# Fitting a minibinder to the strand edge of a C39 peptidase

The binder covers a surface made of an exposed β-strand edge and a neighboring patch of helix and loop side chains. This surface belongs to a C39 family peptidase from Herbidospora, and the sequence shown may be a single domain of that protein.

Target sequence: MPDDNEWHPQHHSDTCAIAAQEGVLEDVGGVRPPEDEMIVVAEREGWYTPGGGTPMLDVGRLLAYYGLEVSQHVHADLGSLHDALDRGDGVIVGLRAETLAGEPDDLDLAACSGIPGQTADHAVRVVGFEGHDVVLDDPARGVGAVPVEVFLESWRESGNFMVTAAGGRS

Starting minibinder, 63 residues: LEITGFTEDINTGTATIWFRDENGEDDTLDLTKEEMEEAYEKYGPPFYDENLEKIQEDFYKRR

In silico complex, binder last:
Amino acid sequence: MPDDNEWHPQHHSDTCAIAAQEGVLEDVGGVRPPEDEMIVVAEREGWYTPGGGTPMLDVGRLLAYYGLEVSQHVHADLGSLHDALDRGDGVIVGLRAETLAGEPDDLDLAACSGIPGQTADHAVRVVGFEGHDVVLDDPARGVGAVPVEVFLESWRESGNFMVTAAGGRS
Amino acid sequence: LEITGFTEDINTGTATIWFRDENGEDDTLDLTKEEMEEAYEKYGPPFYDENLEKIQEDFYKRR
Repeated sequence: MPDDNEWHPQHHSDTCAIAAQEGVLEDVGGVRPPEDEMIVVAEREGWYTPGGGTPMLDVGRLLAYYGLEVSQHVHADLGSLHDALDRGDGVIVGLRAETLAGEPDDLDLAACSGIPGQTADHAVRVVGFEGHDVVLDDPARGVGAVPVEVFLESWRESGNFMVTAAGGRS
Repeated sequence: LEITGFTEDINTGTATIWFRDENGEDDTLDLTKEEMEEAYEKYGPPFYDENLEKIQEDFYKRR
């Protein structure tokens, strides 16, 4: 079985949401399509624009395309995040990269924006919790743990936007 | 009125709004695909609190 701590790096400065969805597909969908294939699909469907990234409202549509059961949430909370992970769902959150761990040099600010009046600009897969830390598969930085308090500050920049996906898994 | 949650199922296009009314009582509003399509057209994406509040007010009154 693939290790759910595996890093799913973004291949381009604006493909964080696509890479995060690739991570969810591997975790709960049993497939890992190449990012270039996922880019072709998302661009054809209008979910991704080169130079413009993925609007937040379109995060999760690749997961549905590949057959997962997908919901988008706002006003999510830490309890619902725990519950989703406990069910075995794949989880992606929208957040602000700068608040999380300082801005990566090559992250495009448009990579996962699209909610005016909010400052979220990045999408990461949530792997789980380790003590008081949240473990993130960050397409721009790698797999790492951040304190829950830092995670929550970053997450509120998207209105606590969360995508949950369930596979047809056994 | 306080919105306490919103979930949209991408596969079906249906959604649920969780909210607390003026009396402090928790309640939910389930929206069909057709209602969500109308909500997006009329009020815009539910990711903005202003839009979500308008959606809740309009469709709750229709019940």

All structures here are modeled, so every effect on binding is a prediction rather than a measurement.

At the start, the binder's Phe6, Glu8 and Ile10 form backbone hydrogen bonds with the target's Val74, Gln72 and Val70, respectively. A separate binder loop, Pro45 through Tyr48, reaches the target's Leu57, Pro116 and Phe161. Each round changes the best design so far and is judged against it. The binder residues discussed are numbered 52 or lower, and the target residues 56 or higher.

## The paired strand and the loop beside it

Round 1. The binder's Phe6 rests against target Val74, which Pro46 also grazes. What do F6L and P46V do together?

Prediction: Binding is reduced in the model. Leu6 keeps the backbone bond and the contact with Val74, while Val46 makes no lasting contact. Leucine may cover Val74 less well, or the loop may miss proline's rigidity.

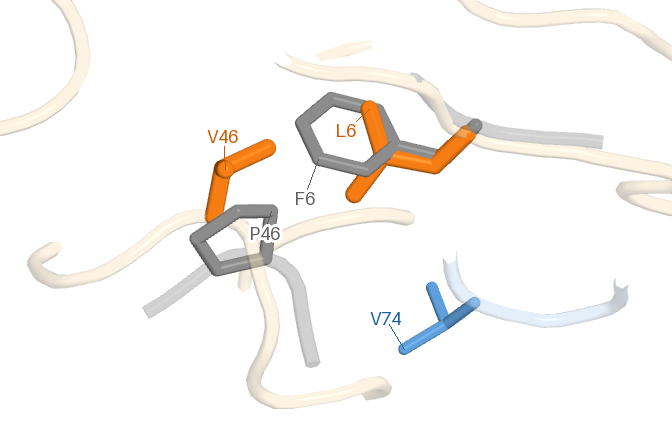
F6L and P46V near target Val74, with old side chains in gray, new ones in orange and target residues in blue. In every panel, a dashed line is a polar contact in that particular model; some don't hold up in repeat predictions, and the text doesn't count them.

Round 2. The binder's Phe47 lies against the target's Leu57, Gln72, Val74 and Phe161. What happens with the smaller side chain of F47L?

Prediction: Modeled binding is about unchanged, and the starting design stays. Leu47 keeps Leu57 and Phe161 but trades Gln72 and Val74 for Met56 and Ile115, while binder Ile10 shifts from Gly60 to Ser71. The gains and losses plausibly cancel.

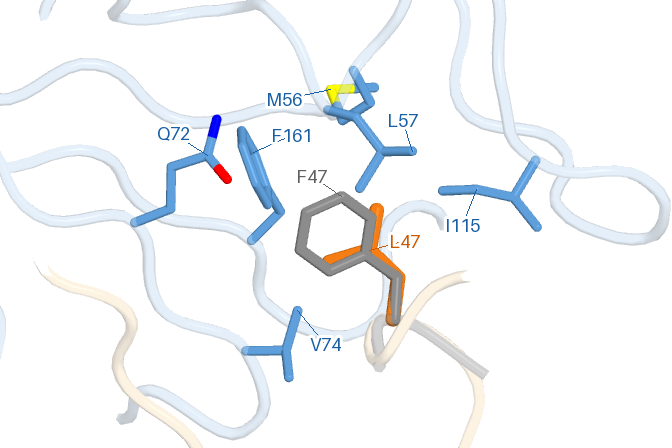
F47L among target Met56, Leu57, Gln72, Val74, Ile115 and Phe161.

Round 3. The binder's Glu8 pairs with the backbone of target Gln72, and Ile10 nestles among Gly60, Ala64, Val70 and Gln72. How do E8H and I10V fare?

Prediction: Computed affinity is higher, and both changes are carried forward. The backbone bonds persist, His8 adds a hydrogen bond to Gln72, and Val10 fits against Arg61, Val70, Ser71 and Gln72. Binder Tyr40 now reaches Leu57, and Tyr48 reaches Gln118. The shorter valine may let the binder settle more snugly, though neither change can be credited alone.

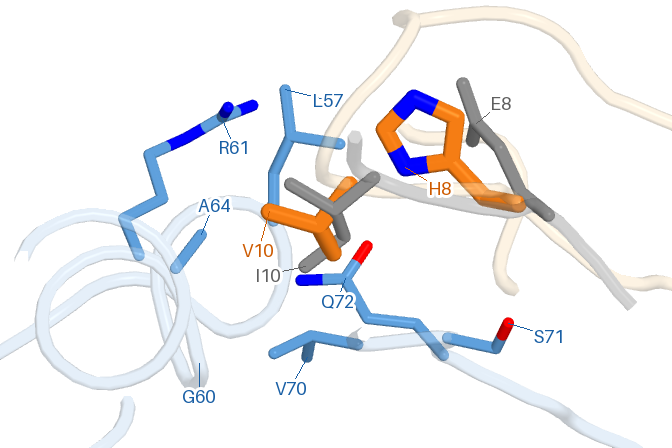
E8H and I10V with target residues including Arg61, Ala64, Val70, Ser71 and Gln72.

Round 4. Binder His8 now hydrogen-bonds to target Gln72, and Val10 sits against Arg61 and the target strand. What if H8K and V10R make both positive?

Prediction: Expected binding is greatly reduced. The model cannot place the binder reliably, so there are no new contacts to interpret. Crowding and repulsion near target Arg61 are plausible causes.

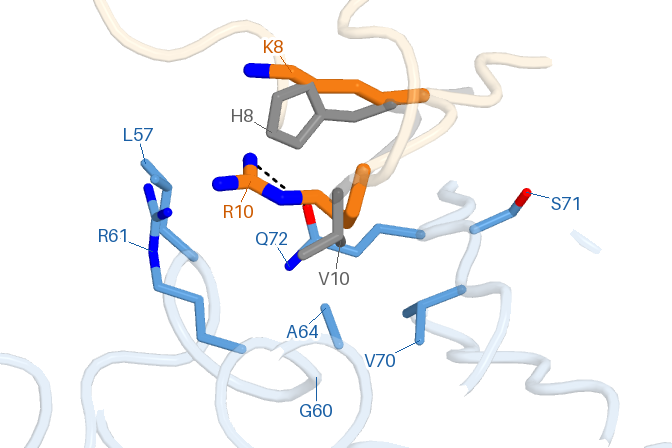
H8K and V10R with target residues including Leu57, Arg61, Val70 and Gln72.

Round 5. The binder's His8 and Asp49 hydrogen-bond to target Gln72 and His75, respectively. What follows from H8Y and D49L?

Prediction: Modeled affinity is lower. Tyr8 keeps the backbone pairing and leans on Gln72, and Leu49 touches His75, but both side-chain hydrogen bonds disappear. Simple contact may be a poor substitute at one or both of these polar partners.

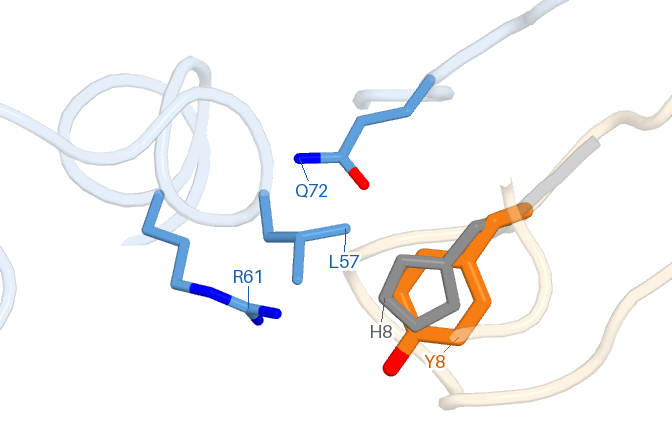
H8Y beside target Leu57, Arg61 and Gln72.

## Along the binder's first strand

Round 6. The binder's Thr4 only brushes target His75. Does T4V, which swaps a hydroxyl for a methyl group, make a difference?

Prediction: Computed binding is essentially unchanged, and the change is not kept. Val4 is just as marginal to the interface, which probably explains the result. Elsewhere, binder Asn11 gains contact with target Glu69.

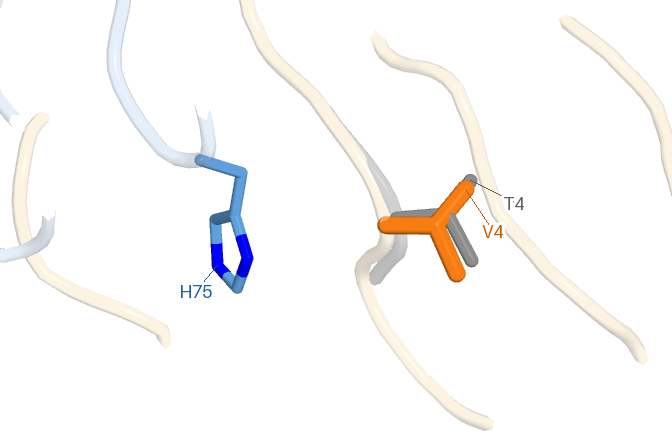
T4V near target His75.

Round 7. Next door, binder Ile3 now makes only glancing contact with the same histidine. What does I3L do?

Prediction: Expected affinity stays about level, so isoleucine remains. Leu3 does lie more fully against His75, but contact at this end of the strand seems to be worth little.

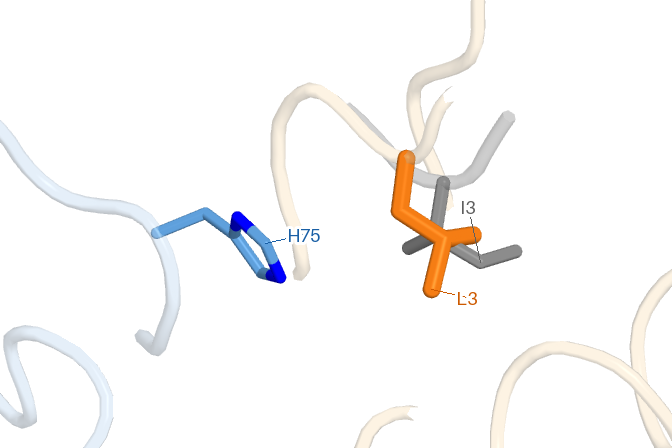
I3L beside target His75.

Round 8. Binder His8 holds target Gln72 through both backbone and side chain, while Thr12 has no stable partner on the target. What comes of H8A and T12E?

Prediction: Binding is roughly unchanged in the model, and neither change is adopted. Ala8 retains only the backbone bond, and Glu12 stays clear of the target. The histidine side chain therefore looks dispensable, hinting that valine may matter more in round 3.

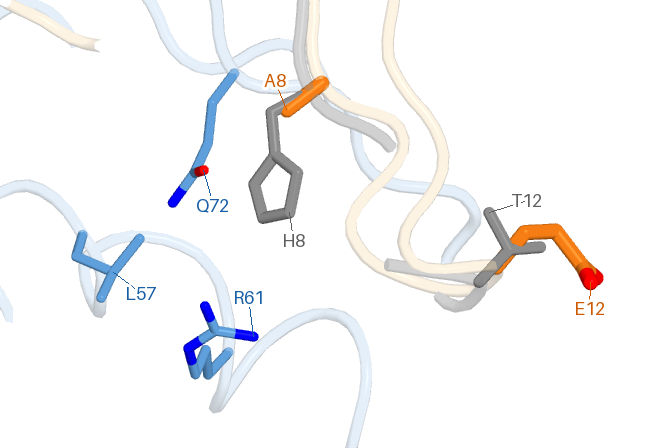
H8A and T12E with target Leu57, Arg61 and Gln72.

## Hydrophobic side chains in and near the interface

Round 9. Leu52, in the binder's second helix, just skims target Val74. What is the effect of L52K?

Prediction: Computed affinity is much lower. Lys52 has no steady hold on the target, and although binder Asn11 picks up Glu69, the contacts do not explain so large a drop. Leucine may support the binder's own packing behind the interface, where a charge would be costly.

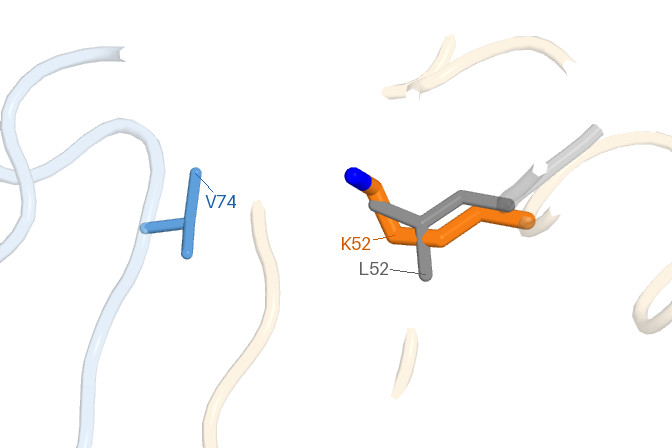
L52K near target Val74.

Round 10. Binder Val10 is tucked against the target's Arg61, Val70, Ser71 and Gln72. How does V10K fare on its own?

Prediction: Modeled binding is sharply reduced. Lys10 keeps the backbone bond to Val70 and even adds a hydrogen bond to the backbone of Leu57, but its positive charge ends up close to Arg61. Binder His8 also loses its side-chain bond to Gln72. Repulsion and the cost of confining a long, charged side chain probably outweigh the new bond, which would also fit round 4.

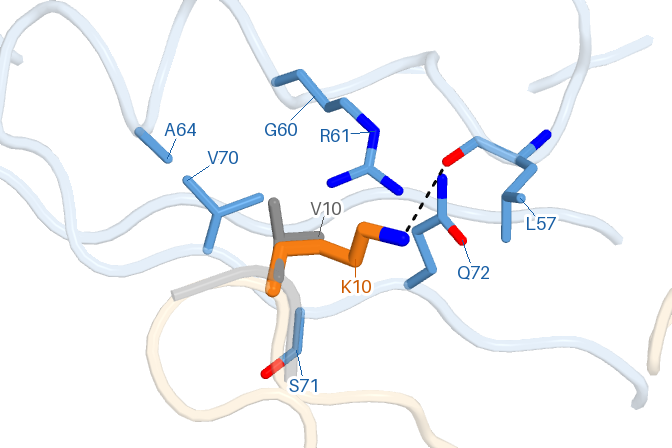
V10K with target residues including Leu57, Arg61, Val70 and Gln72.

Round 11. With His8 and Val10 in place, binder Phe47 contacts the target's Met56, Leu57, Val74 and Phe161. What does F47L do in this setting?

Prediction: Binding is improved in the model, and F47L joins the best design so far. Leu47 gives up Val74 but keeps Met56, Leu57 and Phe161. Binder Pro46 comes to rest on Leu57, while Thr7 loses its hydrogen bond to His73. The smaller side chain may let the loop fit this hydrophobic patch more closely. The same change is neutral in round 2, so its value appears to depend on how positions 8 and 10 seat the binder.

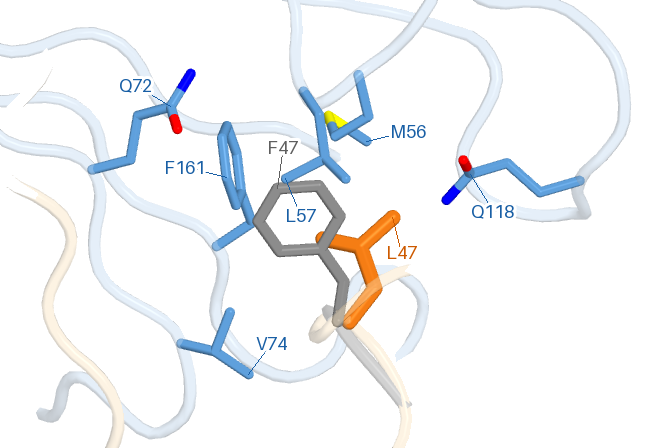
F47L among target Met56, Leu57, Gln72, Val74, Gln118 and Phe161.

## Across the binder's sheet and its surroundings

Round 12. Binder Thr7 lightly touches target Gln72 and His73, as Asp9 does Val70 and Ser71. What happens with T7N and D9W?

Prediction: The pair gives lower computed affinity. Asn7 contacts and hydrogen-bonds to His73, and binder Tyr48 gains Gly117 and a bond to the backbone of Pro116, yet Trp9 hardly engages the target. These contacts do not account for the loss, though a large ring left without a partner may contribute.

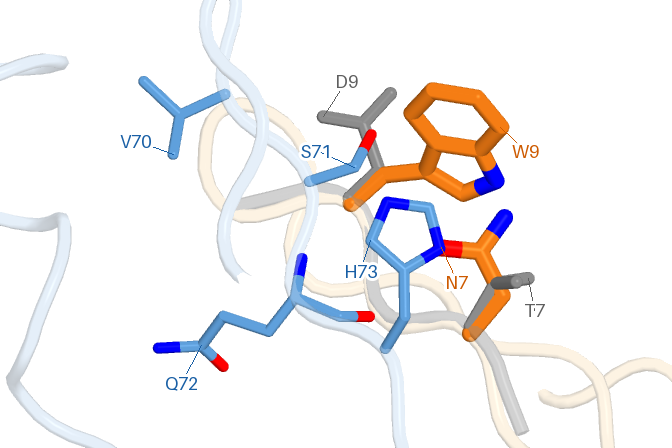
T7N and D9W along target Val70, Ser71, Gln72 and His73.

Round 13. Thr28, on the binder's third strand, has no regular contact with the target. Does T28S matter?

Prediction: Expected binding is effectively unchanged, and threonine stays. Ser28 is likewise off the interface, where losing a methyl group presumably disturbs little.

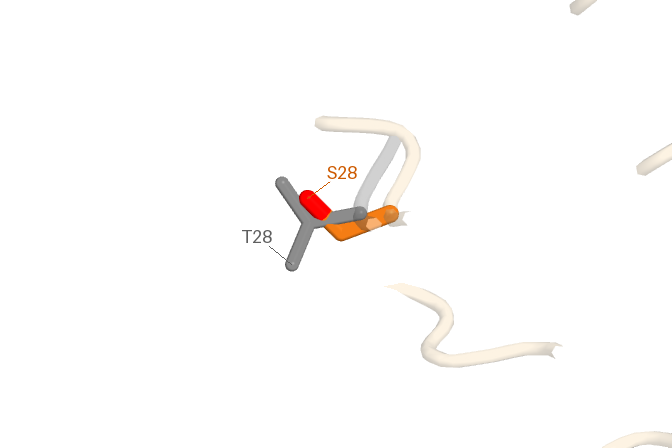
T28S, with no target residue near enough to be drawn.

Round 14. Binder His8 bonds to target Gln72, and Pro45 grazes Leu57. Where do H8N and P45F lead?

Prediction: Modeled affinity is far lower. Asn8 preserves both bonds to Gln72, Phe45 reaches target Ile115 and Pro116, and binder Thr7 regains its bond to His73, so the contacts offer no clear cause. Because position 8 appears to tolerate alanine, suspicion falls on replacing a proline that may shape the loop, although that change is not tested alone.

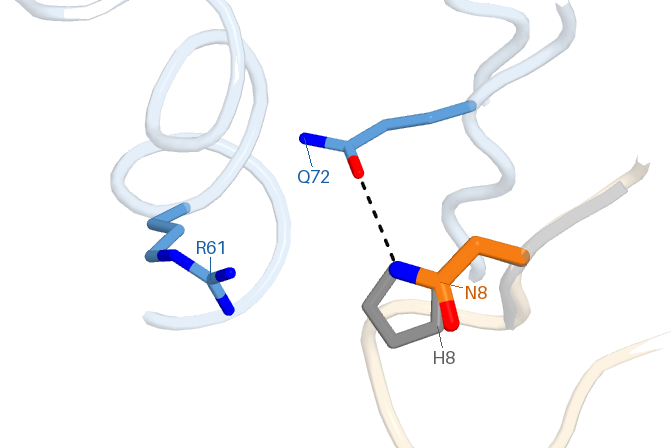
H8N beside target Arg61 and Gln72.

Round 15. Binder Thr7 sits at the fringe of target Gln72 and His73, and Trp18 on the second strand has no stable target contact. What about T7I with W18Y?

Prediction: Computed binding is about the same, and neither change is retained. Ile7 settles against His73, while Tyr18 remains off the interface. Extra contact with His73 seems to buy little.

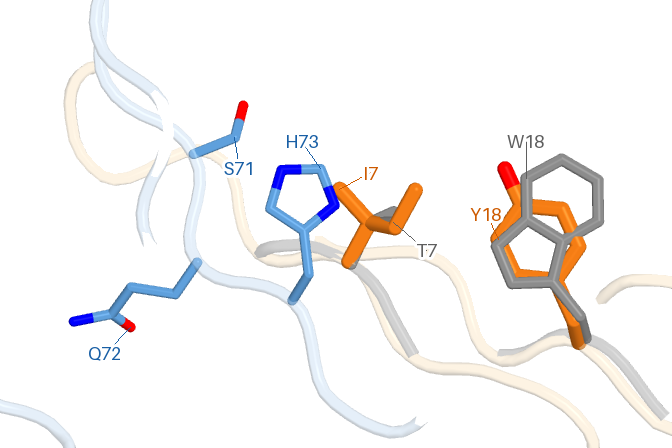
T7I and W18Y with target Ser71, Gln72 and His73.

## The two ends of the target strand

Round 16. Binder Ile3 brushes target His75, and Tyr48 brushes Gln118. What happens when I3E and Y48D make both acidic?

Prediction: Binding is strongly reduced in the model. Glu3 hydrogen-bonds to His75 and Thr7 to His73, but Asp48 finds no lasting partner. Binder Pro46 also loses Leu57, and Leu47 loses Met56 and Phe161. Tyr48 may help hold the loop against the hydrophobic patch despite making little contact itself.

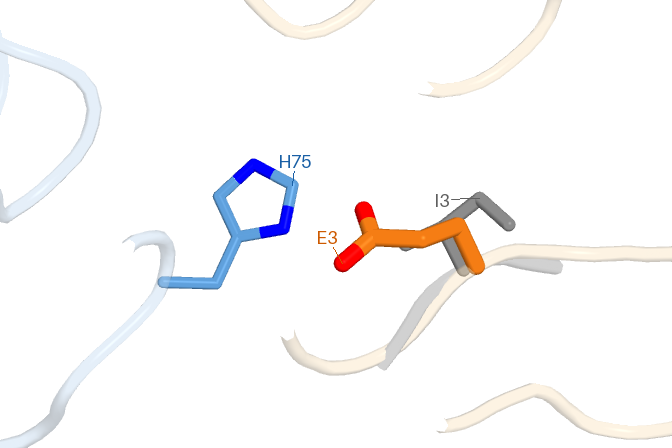
I3E beside target His75.

Round 17. Binder Asn11 hydrogen-bonds to the backbone of target Leu68 and Val70 and lies against Glu69, while Tyr48 skims Gln118. How do N11W and Y48S fare?

Prediction: Expected affinity is much lower. Trp11 touches Gly67 in place of asparagine's contacts, and Ser48 has no steady partner. Tryptophan probably cannot mimic a small amide that satisfies exposed backbone groups, though losing Tyr48 could also be responsible.

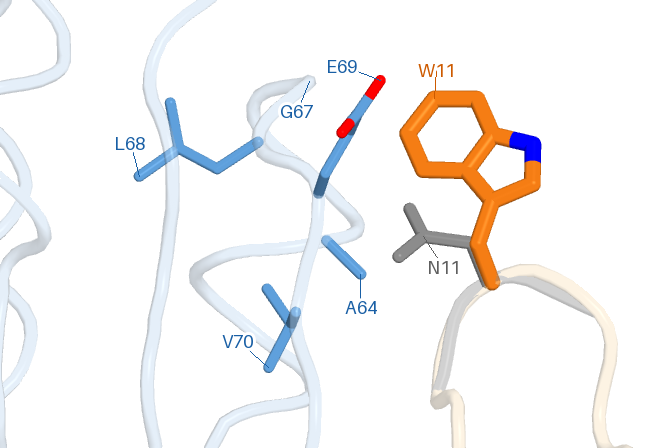
N11W near target Ala64, Gly67, Leu68, Glu69 and Val70.

Round 18. Binder Val10 fits between target Arg61 and the strand, next to Asn11 and its bonds to Leu68 and Val70. What results from V10I with N11S?

Prediction: Computed binding is reduced. Ile10 adds Gly60 and Ala64 while losing Ser71, and Ser11 only grazes Leu68, Glu69 and Val70. Serine is probably too short to make asparagine's hydrogen bonds, and restoring isoleucine may also undo some of the gain of round 3.

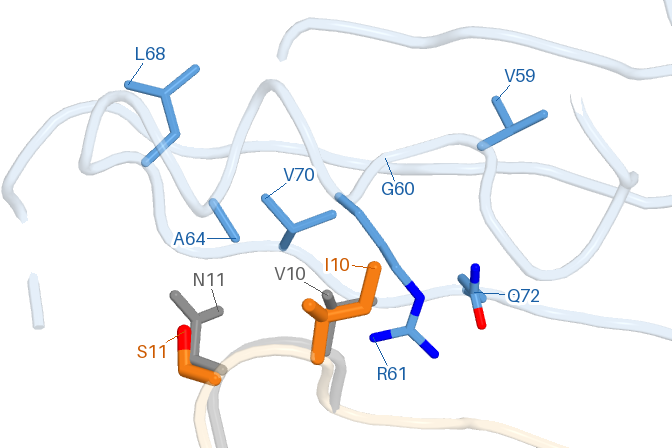
V10I and N11S with target residues including Gly60, Arg61, Ala64, Leu68 and Val70.

Round 19. Binder Val10 touches target Arg61, Val70, Ser71 and Gln72, whereas Thr28 lies away from the interface. What do V10G and T28L bring?

Prediction: Affinity is lower in the model. Gly10 keeps only the backbone bond to Val70, and Leu28 does not engage the target. Lost side-chain packing and a more flexible loop are the likely reasons, though an effect of T28L cannot be excluded.

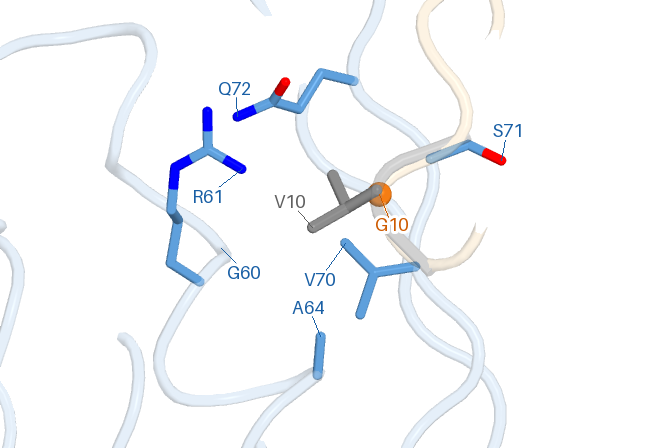
V10G with target Gly60, Arg61, Ala64, Val70, Ser71 and Gln72.

## The whole interface

The best design overall comes from round 11 and carries E8H, I10V and F47L. Its predicted binding is improved over the start, and its interface is modeled with confidence.

Final sequence: LEITGFTHDVNTGTATIWFRDENGEDDTLDLTKEEMEEAYEKYGPPLYDENLEKIQEDFYKRR

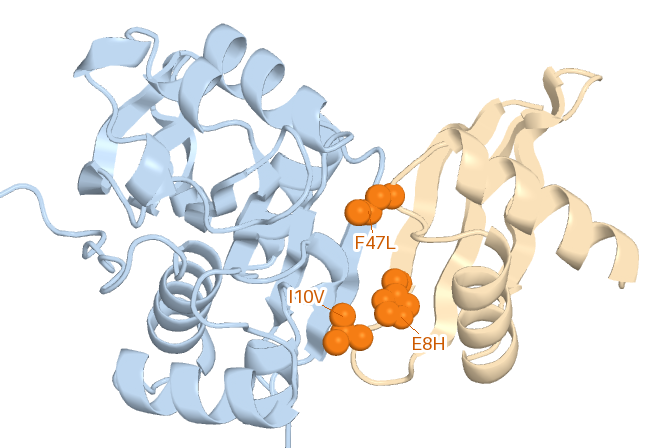
The final complex, with the target in pale blue, the binder in pale orange and the side chains from E8H, I10V and F47L as orange spheres.

What does this target want from a binder? The predictions favor backbone pairing from binder positions 6, 8 and 10 to target Val74, Gln72 and Val70. Phenylalanine at 6 covers Val74, and position 8 appears to accept histidine or alanine. Position 10 does best with a compact hydrophobic side chain such as valine, followed at 11 by an asparagine that bonds to the backbone of target Leu68 and Val70.

On the target's hydrophobic patch of Met56, Leu57 and Phe161, the predictions favor leucine at binder position 47 once His8 and Val10 are present, with Tyr40 and Pro46 also covering Leu57. Binder Asp49 supplies a polar partner for target His75.

The clearest things to avoid are a long, positive side chain at position 10, beside target Arg61, and lysine in place of binder Leu52. Paired changes suggest, less firmly, keeping the binder's Pro45, Pro46 and Tyr48, which may hold the loop in shape. Added contacts from binder positions 3 and 7 to target His75 and His73 bring no predicted gain in the designs tried.